# Tuning an antibody against a hemerythrin-like protein

The target was a hemerythrin-like domain-containing protein from Pseudomonadota, and the sequence used may represent just one domain of it.

Target sequence: MAYFTWSEELRVGNSFIDSDHQKLISLVNRLHDAMAQGHGKDILGKIFDELIRYTREHFTREEEHMQKIRYADFAAHKQEHDKLIKDVVDLQSKFNAGNGMLSVQVSGFLRNWLVNHIMKTDTKLASALQAA

The binder was an antibody Fv, made of heavy and light variable domains.

Starting sequences: VH: QVQLTESGPGLVAPSQSLSITCTVSGFSLTHNKMHWVRQPPGKGLEWLVVIYPDGSPKYNSALKSRLSISKDNSKSQVFLKMNSLQTDDTAMYYCARLLNEDYWGQGTTLTVSS VL: DIELTQSPATLSVTPGDSVSLSCRASQSVEINLHWYQQKSHESPRLLIKYADTLESGIPSRFSGSGSGTDFTLSINSVETEDFGMYFCQQAKSSPKTFGGGTKLEIK

This is the structural model for those sequences.
């Protein structure tokens, strides 16, 4: 049943970042499983809303820590965050308006984004936080 | 621009130890995981170990008692040691950065022979 | 340890043919399955990550599918530079493991 659960390959070595990533991955997996099981719009919508809310909270935590240490790559890192938020909010709007369905392609998009962001961008932040 | 270069002894007698070095350029060890993988002649690939940016390792449990990994971030070097070598440790040894812009060194051959 | 079984061991094809290579895991690796190519006297080269995601710089004739225990690498219209060894690799569980490989050869 599990689509994409946490593995040590994704660990960046910062406790709050790794904890948040585990929760985000869990939410992506719940969304995928609910779609694969054929759950209705109400259940899918609730999971998707929770995913978006938690994503914003996670990004806020990272950005606050970046500001505290005057992280050199803050602007580029935040741009990645802002892009994802825009994309998922656009998907939410289409879903809520009945103009689109949540499909396994959405969970694939979220998975790919998370893996790339974790491995390329968040590892740099975790290293900078450790050195601070 | 990215380069990974392994260097090692080439030929080692049984019961001795292997020490090989991976020197990297084009990226930082402070935020990239590094792996060691070996390939016996004419055979498949065997993953040995990863070292995380924070210096913590995760070893292949079958080899854990004989393996040690460390790094020097300032020299951009990763070090692999393997104790109690036997003839079936003969292989090409690769260092690699996996998955996120996958990069492998050219490998260094280890022959374990009398 | 998760064992990856690749089939067939050898696949002989004519350039232009389309082929599928199989990888079966002894237990679920979810989507944490990656495909590598290795040509003679070269280091492995990543083709596909996370079952279906094409690595940058890899030709679009390569594709991957599957989840759980059964995975497929497909090559649409094989070209002469595609001949060599293909390995699947899982990173869901430690130790990371590779399949025994499929040799793609000209016939």
């Amino acid at each position: 049943m599990a689509y994409f659960t946490w593995s040590e390959e994704l660990r960046v070595g910062n406790s709050f970042i790794d904890s948040d990533h585990q929760k985000l991955i869990s939410l992506v997996n719940r969304l995928h499983d609910a779609m694969a099981q054929g759950h209705g719009k109400d259940i899918l919508g609730k999971i998707f809303d929770e995913l978006i809310r938690y994503t914003r909270e996670h990004f806020t935590r990272e950005e606050e820590h970046m500001q505290k240490i005057r992280y050199a790559d803050f602007a580029a890192h935040k741009q990645e965050h802002d892009k994802l938020i825009k994309d998922v909010v656009d998907l939410q709007s289409k879903f809520n308006a009945g103009n689109g369905m949540l499909s396994v392609q959405v969970s694939g998009f979220l998975r790919n984004w998370l893996v790339n962001h974790i491995m390329k961008t968040d590892t740099k932040l975790a290293s900078a936080l450790q050195a601070a | 621009q990215v380069q990974l270069t392994e260097s090692g002894p080439g030929l080692v007698a049984p019961s001795q130890s292997l020490s090989i070095t991976c020197t990297v350029s084009g990226f930082s060890l402070t935020h990239n995981k590094m792996h060691w993988v070996r390939q016996p002649p004419g055979k498949g690939l065997e993953w040995l170990v990863v070292i995380y940016p924070d210096g913590s390792p995760k070893y292949n449990s079958a080899l854990k008692s004989r393996l040690s990994i460390s790094k020097d971030n300032s020299k951009s070097q990763v070090f692999l040691k393997m104790n109690s070598l036997q003839t079936d440790d003969t292989a090409m040894y690769y260092c690699a950065r996996l998955l996120n812009e996958d990069y492998w060194g050219q490998g260094t051959t280890l022959t374990v022979s009398s | 340890d998760i064992e990856l079984t690749q089939s067939p061991a050898t696949l002989s094809v004519t350039p232009g043919d389309s082929v599928s290579l199989s990888c079966r895991a002894s237990q679920s690796v979810e989507i944490n399955l990656h495909w590598y190519q290795q040509k003679s006297h070269e280091s492995p080269r990543l083709l596909i990550k996370y079952a279906d995601t094409l690595e940058s710089g890899i030709p679009s004739r390569f594709s991957g599918s599957g989840s759980g225990t059964d995975f497929t690498l497909s090559i649409n219209s094989v070209e002469t530079e595609d001949f060599g060894m293909y390995f699947c690799q899982q990173a869901k569980s430690s130790p990371k493991t590779f399949g025994g490989g499929t040799k793609l050869e000209i016939k």

The site combined the target's N-terminal loop, from Met1 to Gly13, with a helical surface running from Arg111 to Gln130. All structures and changes in binding described here were computed, and none was checked by experiment.

Antibody residues carry H: or L: for the heavy or light chain and are numbered sequentially along each; unprefixed residues belong to the target. Each design was built on, and compared with, the working design, meaning the best one up to that point.

## Design 1: L:Ile31→Val

In CDR-L1, L:Ile31 rested against target Tyr3, Phe4 and Arg111. Shortening it to valine was predicted to be advantageous, and this became the working design.

Valine kept the aromatic contacts but no longer reached Arg111. The smaller branched side chain may have fitted the aromatic patch without crowding the arginine.

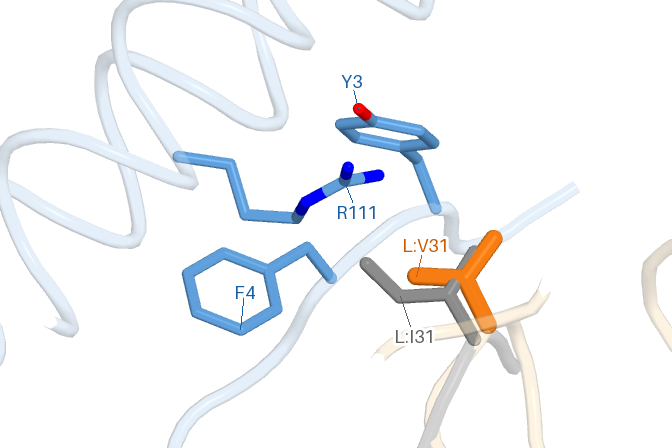
L:Ile31→Val beside target Tyr3, Phe4 and Arg111, with the old side chain gray, the new one orange and target residues blue. These views use one predicted model apiece and draw its polar contacts as dashes; the discussion ignores those that don't recur across predictions.

## Design 2: H:His31→Asp

H:His31, in CDR-H1, lay against target Thr123 and Lys124 and made a backbone hydrogen bond to Thr123. With aspartate there, predicted affinity fell, so histidine stayed.

Aspartate touched only Lys124. In this setting, a negative charge near the lysine apparently did not make up for losing hold of Thr123.

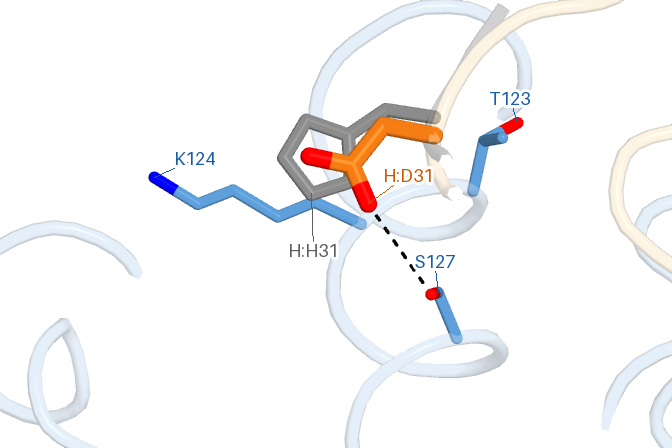
H:His31→Asp with target Thr123, Lys124 and Ser127.

## Design 3: H:Tyr52→Gln and H:Leu98→Val

H:Tyr52, in CDR-H2, leaned on target Arg11 and hydrogen-bonded to the backbone of Glu8. H:Leu98, in CDR-H3, only grazed Met119. The pair underperformed in silico and was dropped.

Neither replacement made lasting contact with the target. H:Lys33 picked up the Glu8 backbone and H:Leu99 met Glu9, but H:Asp54 and H:Ser56 both lost their bonds to Arg11. The tyrosine ring may have held that arginine in place, although the two substitutions could not be judged separately.

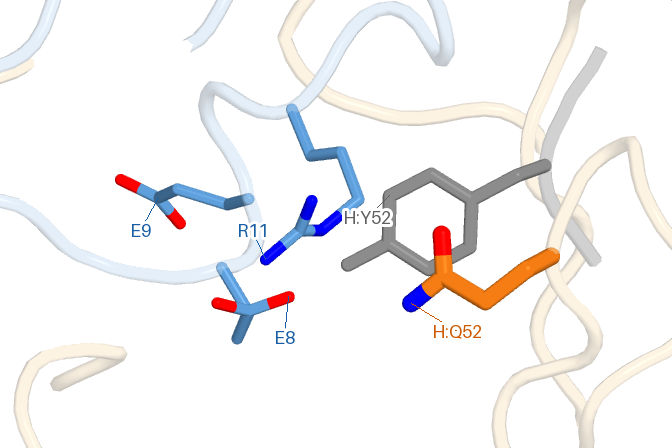
H:Tyr52→Gln with target Glu8, Glu9 and Arg11.

## Design 4: L:Ala91→Lys

L:Ala91, in CDR-L3, sat at the fringe of target Ser7 and Glu9. Lysine brought a large predicted loss and was not kept.

It formed no salt bridge with Glu9 and remained only marginally in contact. Although H:Lys33 paired with Glu9 and H:His31 reached Ser127, H:Tyr52 let go of Glu8 and Arg11, and the H:Asp54 salt bridge broke. A long, charged side chain here probably disturbed how the target loop sat across both chains.

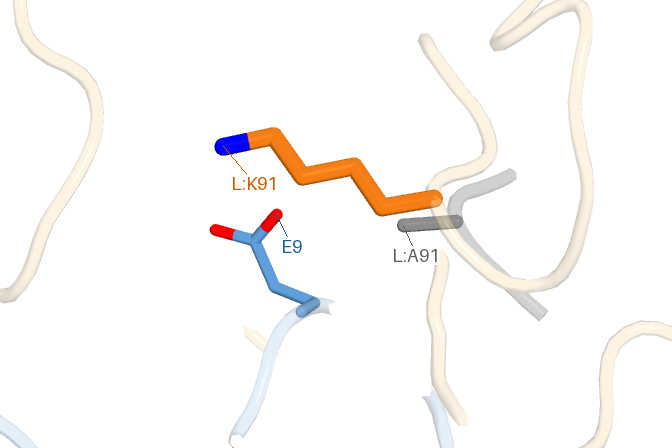
L:Ala91→Lys near target Glu9.

## Design 5: H:Tyr52→Arg and H:Leu99→Gly

H:Tyr52 contacted target Glu8 and Arg11, while H:Leu99, in CDR-H3, brushed Glu9 and Met119. Predicted affinity was far lower with these substitutions, and the working design stood.

The complex could not be modelled with confidence, leaving no new contacts to interpret. Arginine might have repelled Arg11, and glycine might have loosened CDR-H3. Either could have been responsible.

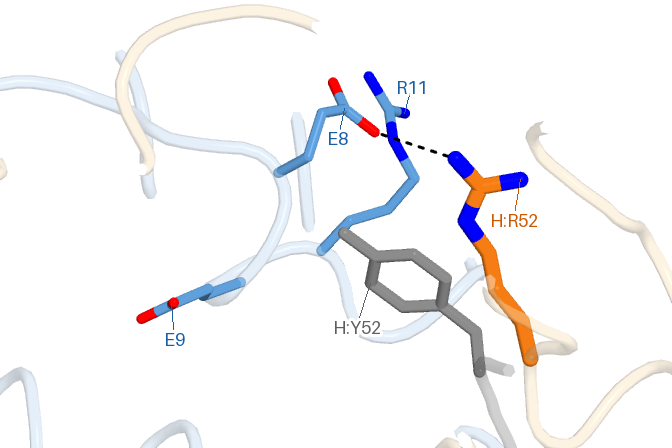
H:Tyr52→Arg with target Glu8, Glu9 and Arg11.

## Design 6: H:Asp54→Glu and L:Ala91→Lys

H:Asp54, in CDR-H2, formed a salt bridge with target Arg11, and L:Ala91 lay just within reach of Ser7 and Glu9. The combination was predicted to be severely damaging and was set aside.

Glutamate preserved the salt bridge, but H:Ser56 lost its hydrogen bond to Arg11. H:Leu99 gained contact with Met119, and L:Lys96 with Glu9, which L:Lys91 merely skimmed. That lysine had caused a large predicted loss by itself, so it was the likelier culprit, and the glutamate's effect remained unknown.

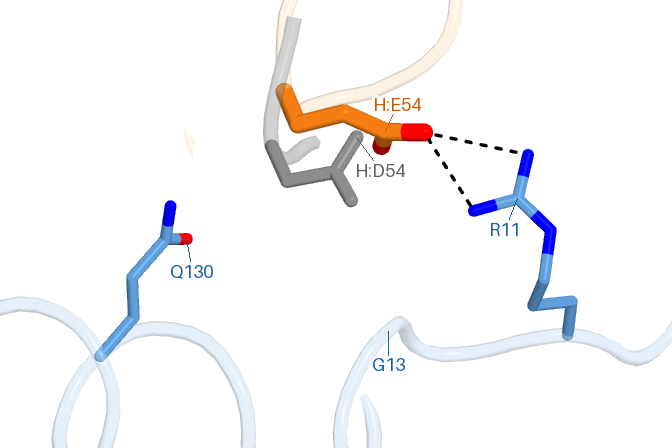
H:Asp54→Glu with target Arg11, Gly13 and Gln130.

## Design 7: L:Tyr50→Ile

In the working design, L:Tyr50 of CDR-L2 nestled against target Phe4, Arg111 and Val115 and hydrogen-bonded to Glu9. Predicted affinity fell steeply with isoleucine, so tyrosine was retained.

No reliable binding arrangement emerged. Tyrosine had touched both the loop and the helix, and isoleucine, lacking its flat ring and hydroxyl, presumably could not span them.

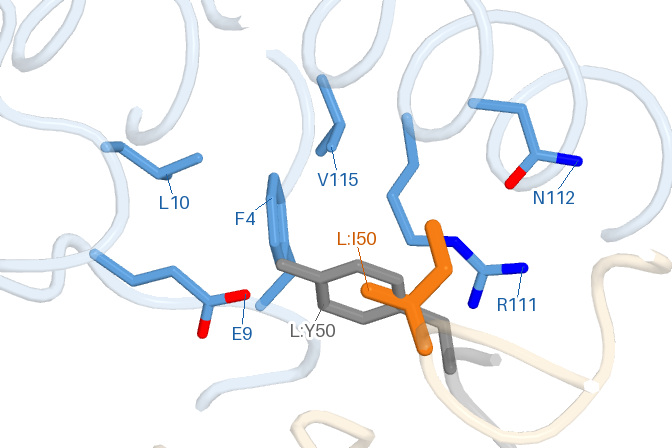
L:Tyr50→Ile with target residues including Phe4, Glu9, Arg111 and Val115.

## Design 8: H:Asn100→Ile and L:Asn32→Met

H:Asn100, in CDR-H3, touched target Met119 and Lys120 and hydrogen-bonded to the Met119 backbone. L:Asn32, in CDR-L1, had slight contact with Ser7 and Glu9. This design underperformed badly in silico and was discarded.

Isoleucine kept both neighbors but gave up the hydrogen bond, while methionine settled against Phe4. H:Leu99 gained contact with Glu9, and H:His31 slipped off Thr123. Both substitutions removed a polar amide, and this design alone could not show which mattered.

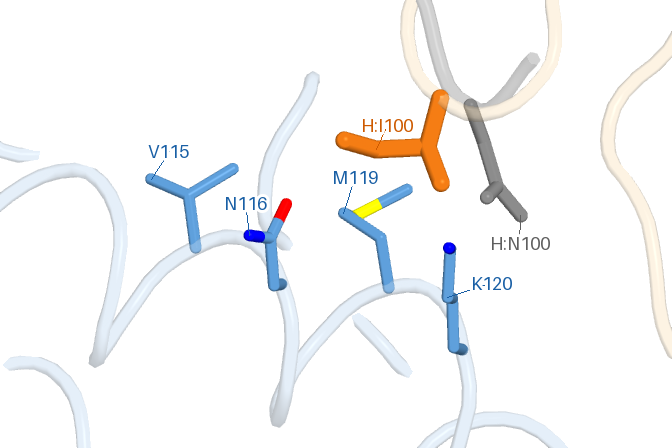
H:Asn100→Ile with target Val115, Asn116, Met119 and Lys120.

## Design 9: H:Asn100→Ile and L:Lys49→His

H:Asn100 again started against target Met119 and Lys120, with its hydrogen bond to the Met119 backbone. The framework residue L:Lys49 lightly touched Asn116. The result was a predicted gain, and both substitutions entered the working design.

Isoleucine now spread across Val115, Asn116, Met119 and Lys120, while histidine stayed at the edge of Asn116. H:Lys33 gained a salt bridge with Glu9, H:Leu99 met the same glutamate, and L:Asn32 hydrogen-bonded to Ser7.

Broader nonpolar contact with the helix may have helped, as may removing a positive charge near this basic surface; neither substitution was tested alone. Because isoleucine appeared here too, L:Met32 became the main suspect in design 8.

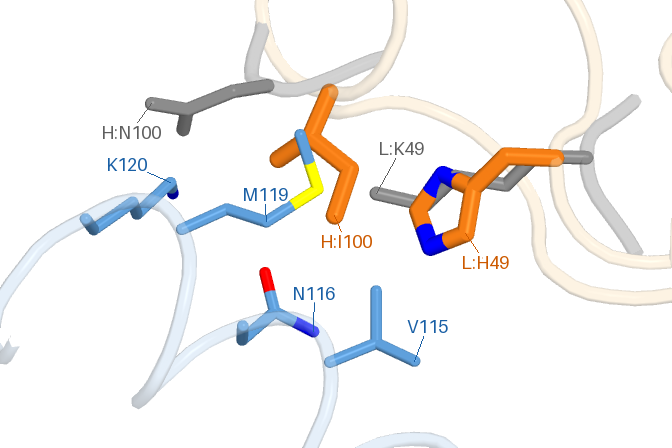
H:Asn100→Ile and L:Lys49→His with target Val115, Asn116, Met119 and Lys120.

## Design 10: L:Val31→Ile

L:Val31 lay against target Tyr3 and Phe4 and shared a backbone-to-backbone hydrogen bond with Tyr3. Restoring the original isoleucine lowered predicted affinity, and valine remained.

Isoleucine reached Arg111 again, and L:Tyr50 gained a backbone hydrogen bond to that arginine, but the bond to Tyr3 disappeared. Together with design 1, this suggested that a close approach to the loop was worth more than extra reach toward the helix.

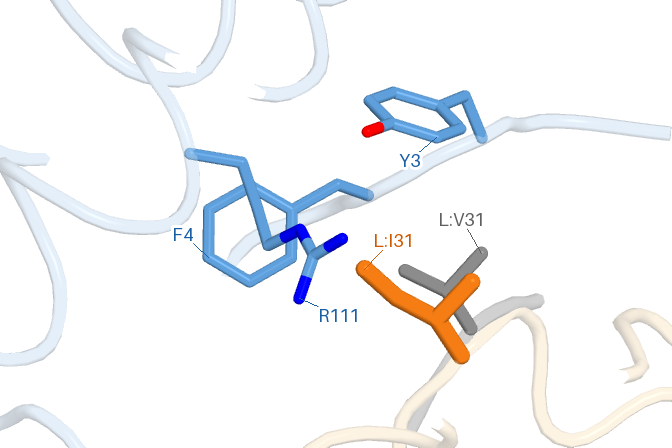
L:Val31→Ile with target Tyr3, Phe4 and Arg111.

## Design 11: L:Glu30→Ser and L:Tyr50→Glu

L:Glu30, in CDR-L1, touched target Ala2, Tyr3 and Thr5, hydrogen-bonding to both the side chain and backbone of Thr5. L:Tyr50 sat against Phe4, Arg111 and Val115. Predicted affinity dropped sharply, and neither substitution was carried forward.

The modelled placement was too uncertain to read. As in design 7, losing the tyrosine ring could have been enough, so the cost of serine remained unresolved.

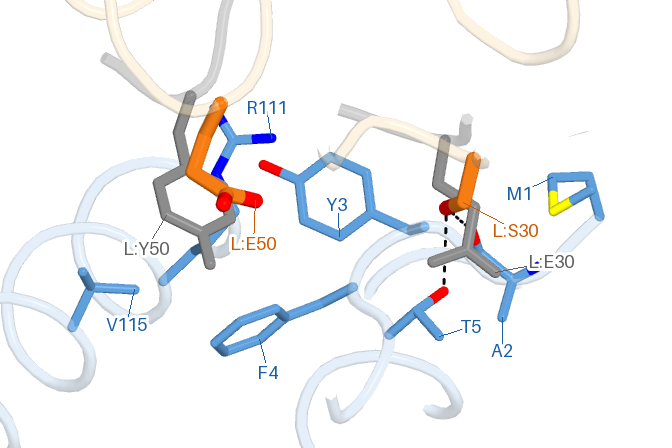
L:Glu30→Ser and L:Tyr50→Glu with target residues including Ala2, Tyr3, Phe4, Thr5, Arg111 and Val115.

## Design 12: H:Lys33→His

H:Lys33, in CDR-H1, held target Glu9 through a salt bridge and a hydrogen bond to its backbone. The histidine variant outperformed the working design in silico and replaced it.

The ring contacted Glu9, Arg11 and Met119 and hydrogen-bonded to the Arg11 backbone. L:Asn32 gained a hydrogen bond to Glu9, and H:Thr30 one to Ser127. H:Tyr52 traded its hydrogen bond to Glu8 for packing, while H:Ile100 left Met119 and Lys120. A compact ring between loop and helix seemed to suit this spot better than a flexible charge.

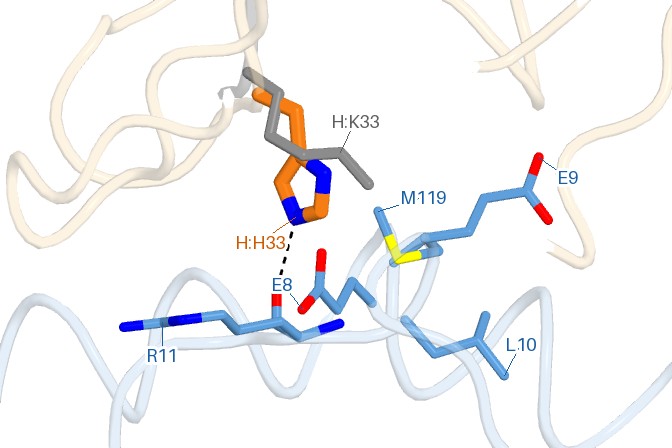
H:Lys33→His with target Glu8, Glu9, Leu10, Arg11 and Met119.

## Design 13: H:His31→Asp

H:His31 still touched target Thr123 and Lys124, with a backbone hydrogen bond to Thr123. Aspartate was predicted to be tolerated, with no clear change, and the working design kept histidine.

Unlike in design 2, aspartate preserved all these contacts. The intervening substitutions, perhaps nearby H:His33, may have steadied the loop so that this side chain mattered less.

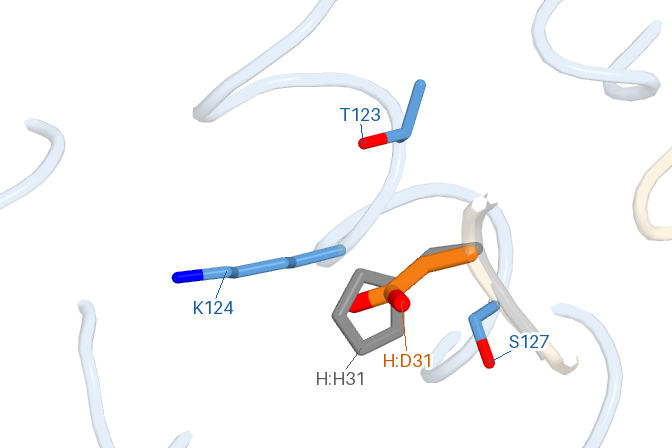
H:His31→Asp with target Thr123, Lys124 and Ser127.

## Design 14: H:Gly55→Asp

H:Gly55, in CDR-H2, had no persistent contact with the target. Predicted affinity was essentially unchanged with aspartate, which was not adopted.

The new side chain also stayed clear of the target, probably explaining its small effect. A distant hydrogen bond between L:Lys92 and Thr5 vanished, for no evident reason.

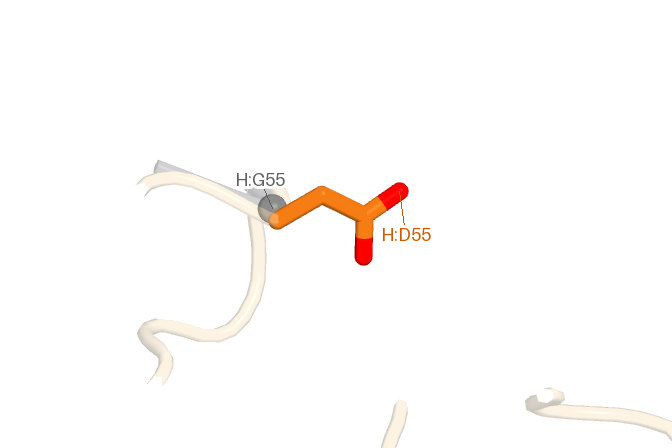
H:Gly55→Asp, with no target residue close enough to be drawn.

## The final design

Design 12 was the best overall, carrying L:Ile31→Val, L:Lys49→His, H:Lys33→His and H:Asn100→Ile. Its interface was modelled with confidence, and its predicted affinity was far higher than the starting antibody's.

Final sequences: VH: QVQLTESGPGLVAPSQSLSITCTVSGFSLTHNHMHWVRQPPGKGLEWLVVIYPDGSPKYNSALKSRLSISKDNSKSQVFLKMNSLQTDDTAMYYCARLLIEDYWGQGTTLTVSS VL: DIELTQSPATLSVTPGDSVSLSCRASQSVEVNLHWYQQKSHESPRLLIHYADTLESGIPSRFSGSGSGTDFTLSINSVETEDFGMYFCQQAKSSPKTFGGGTKLEIK

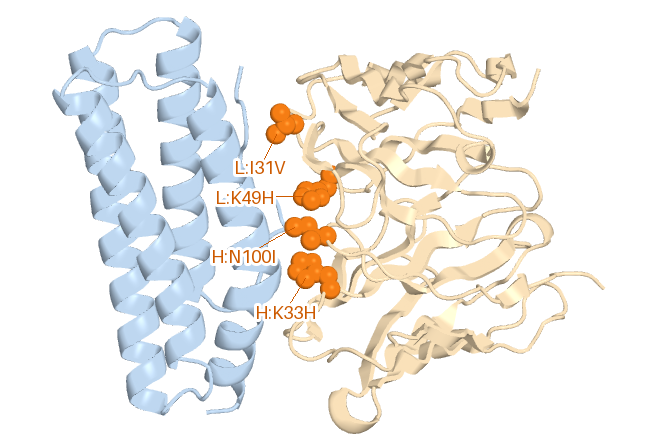
The final complex, with the target pale blue, the binder pale orange and side chains that differ from the start shown as orange spheres.

## What this target wants from a binder

The predictions favored rings where the target's loop met its helical surface: L:Tyr50 against Phe4, Arg111 and Val115, and H:His33 against Glu9, Arg11 and Met119. Beside Tyr3 and Phe4, they preferred valine to isoleucine at L:31. Nonpolar H:Ile100 suited the helix around Val115 and Asn116, at least alongside L:His49.

Polar partners completed the modelled interface. H:Asp54 and H:Ser56 held Arg11, with H:Tyr52 against it, while L:Glu30 bonded to Thr5 and L:Asn32 to Ser7 and Glu9. L:Asp52 and H:Glu101 paired with Arg111 and Lys120, though neither was varied.

The predictions argued most clearly against replacing L:Tyr50 or putting lysine in place of the small L:Ala91. Less directly, they discouraged removing H:Tyr52 or L:Asn32. Adding an opposite charge near Glu9 or Lys124 brought no predicted gain; the favored designs instead appeared to fit the loop and helix closely while preserving the surrounding polar contacts.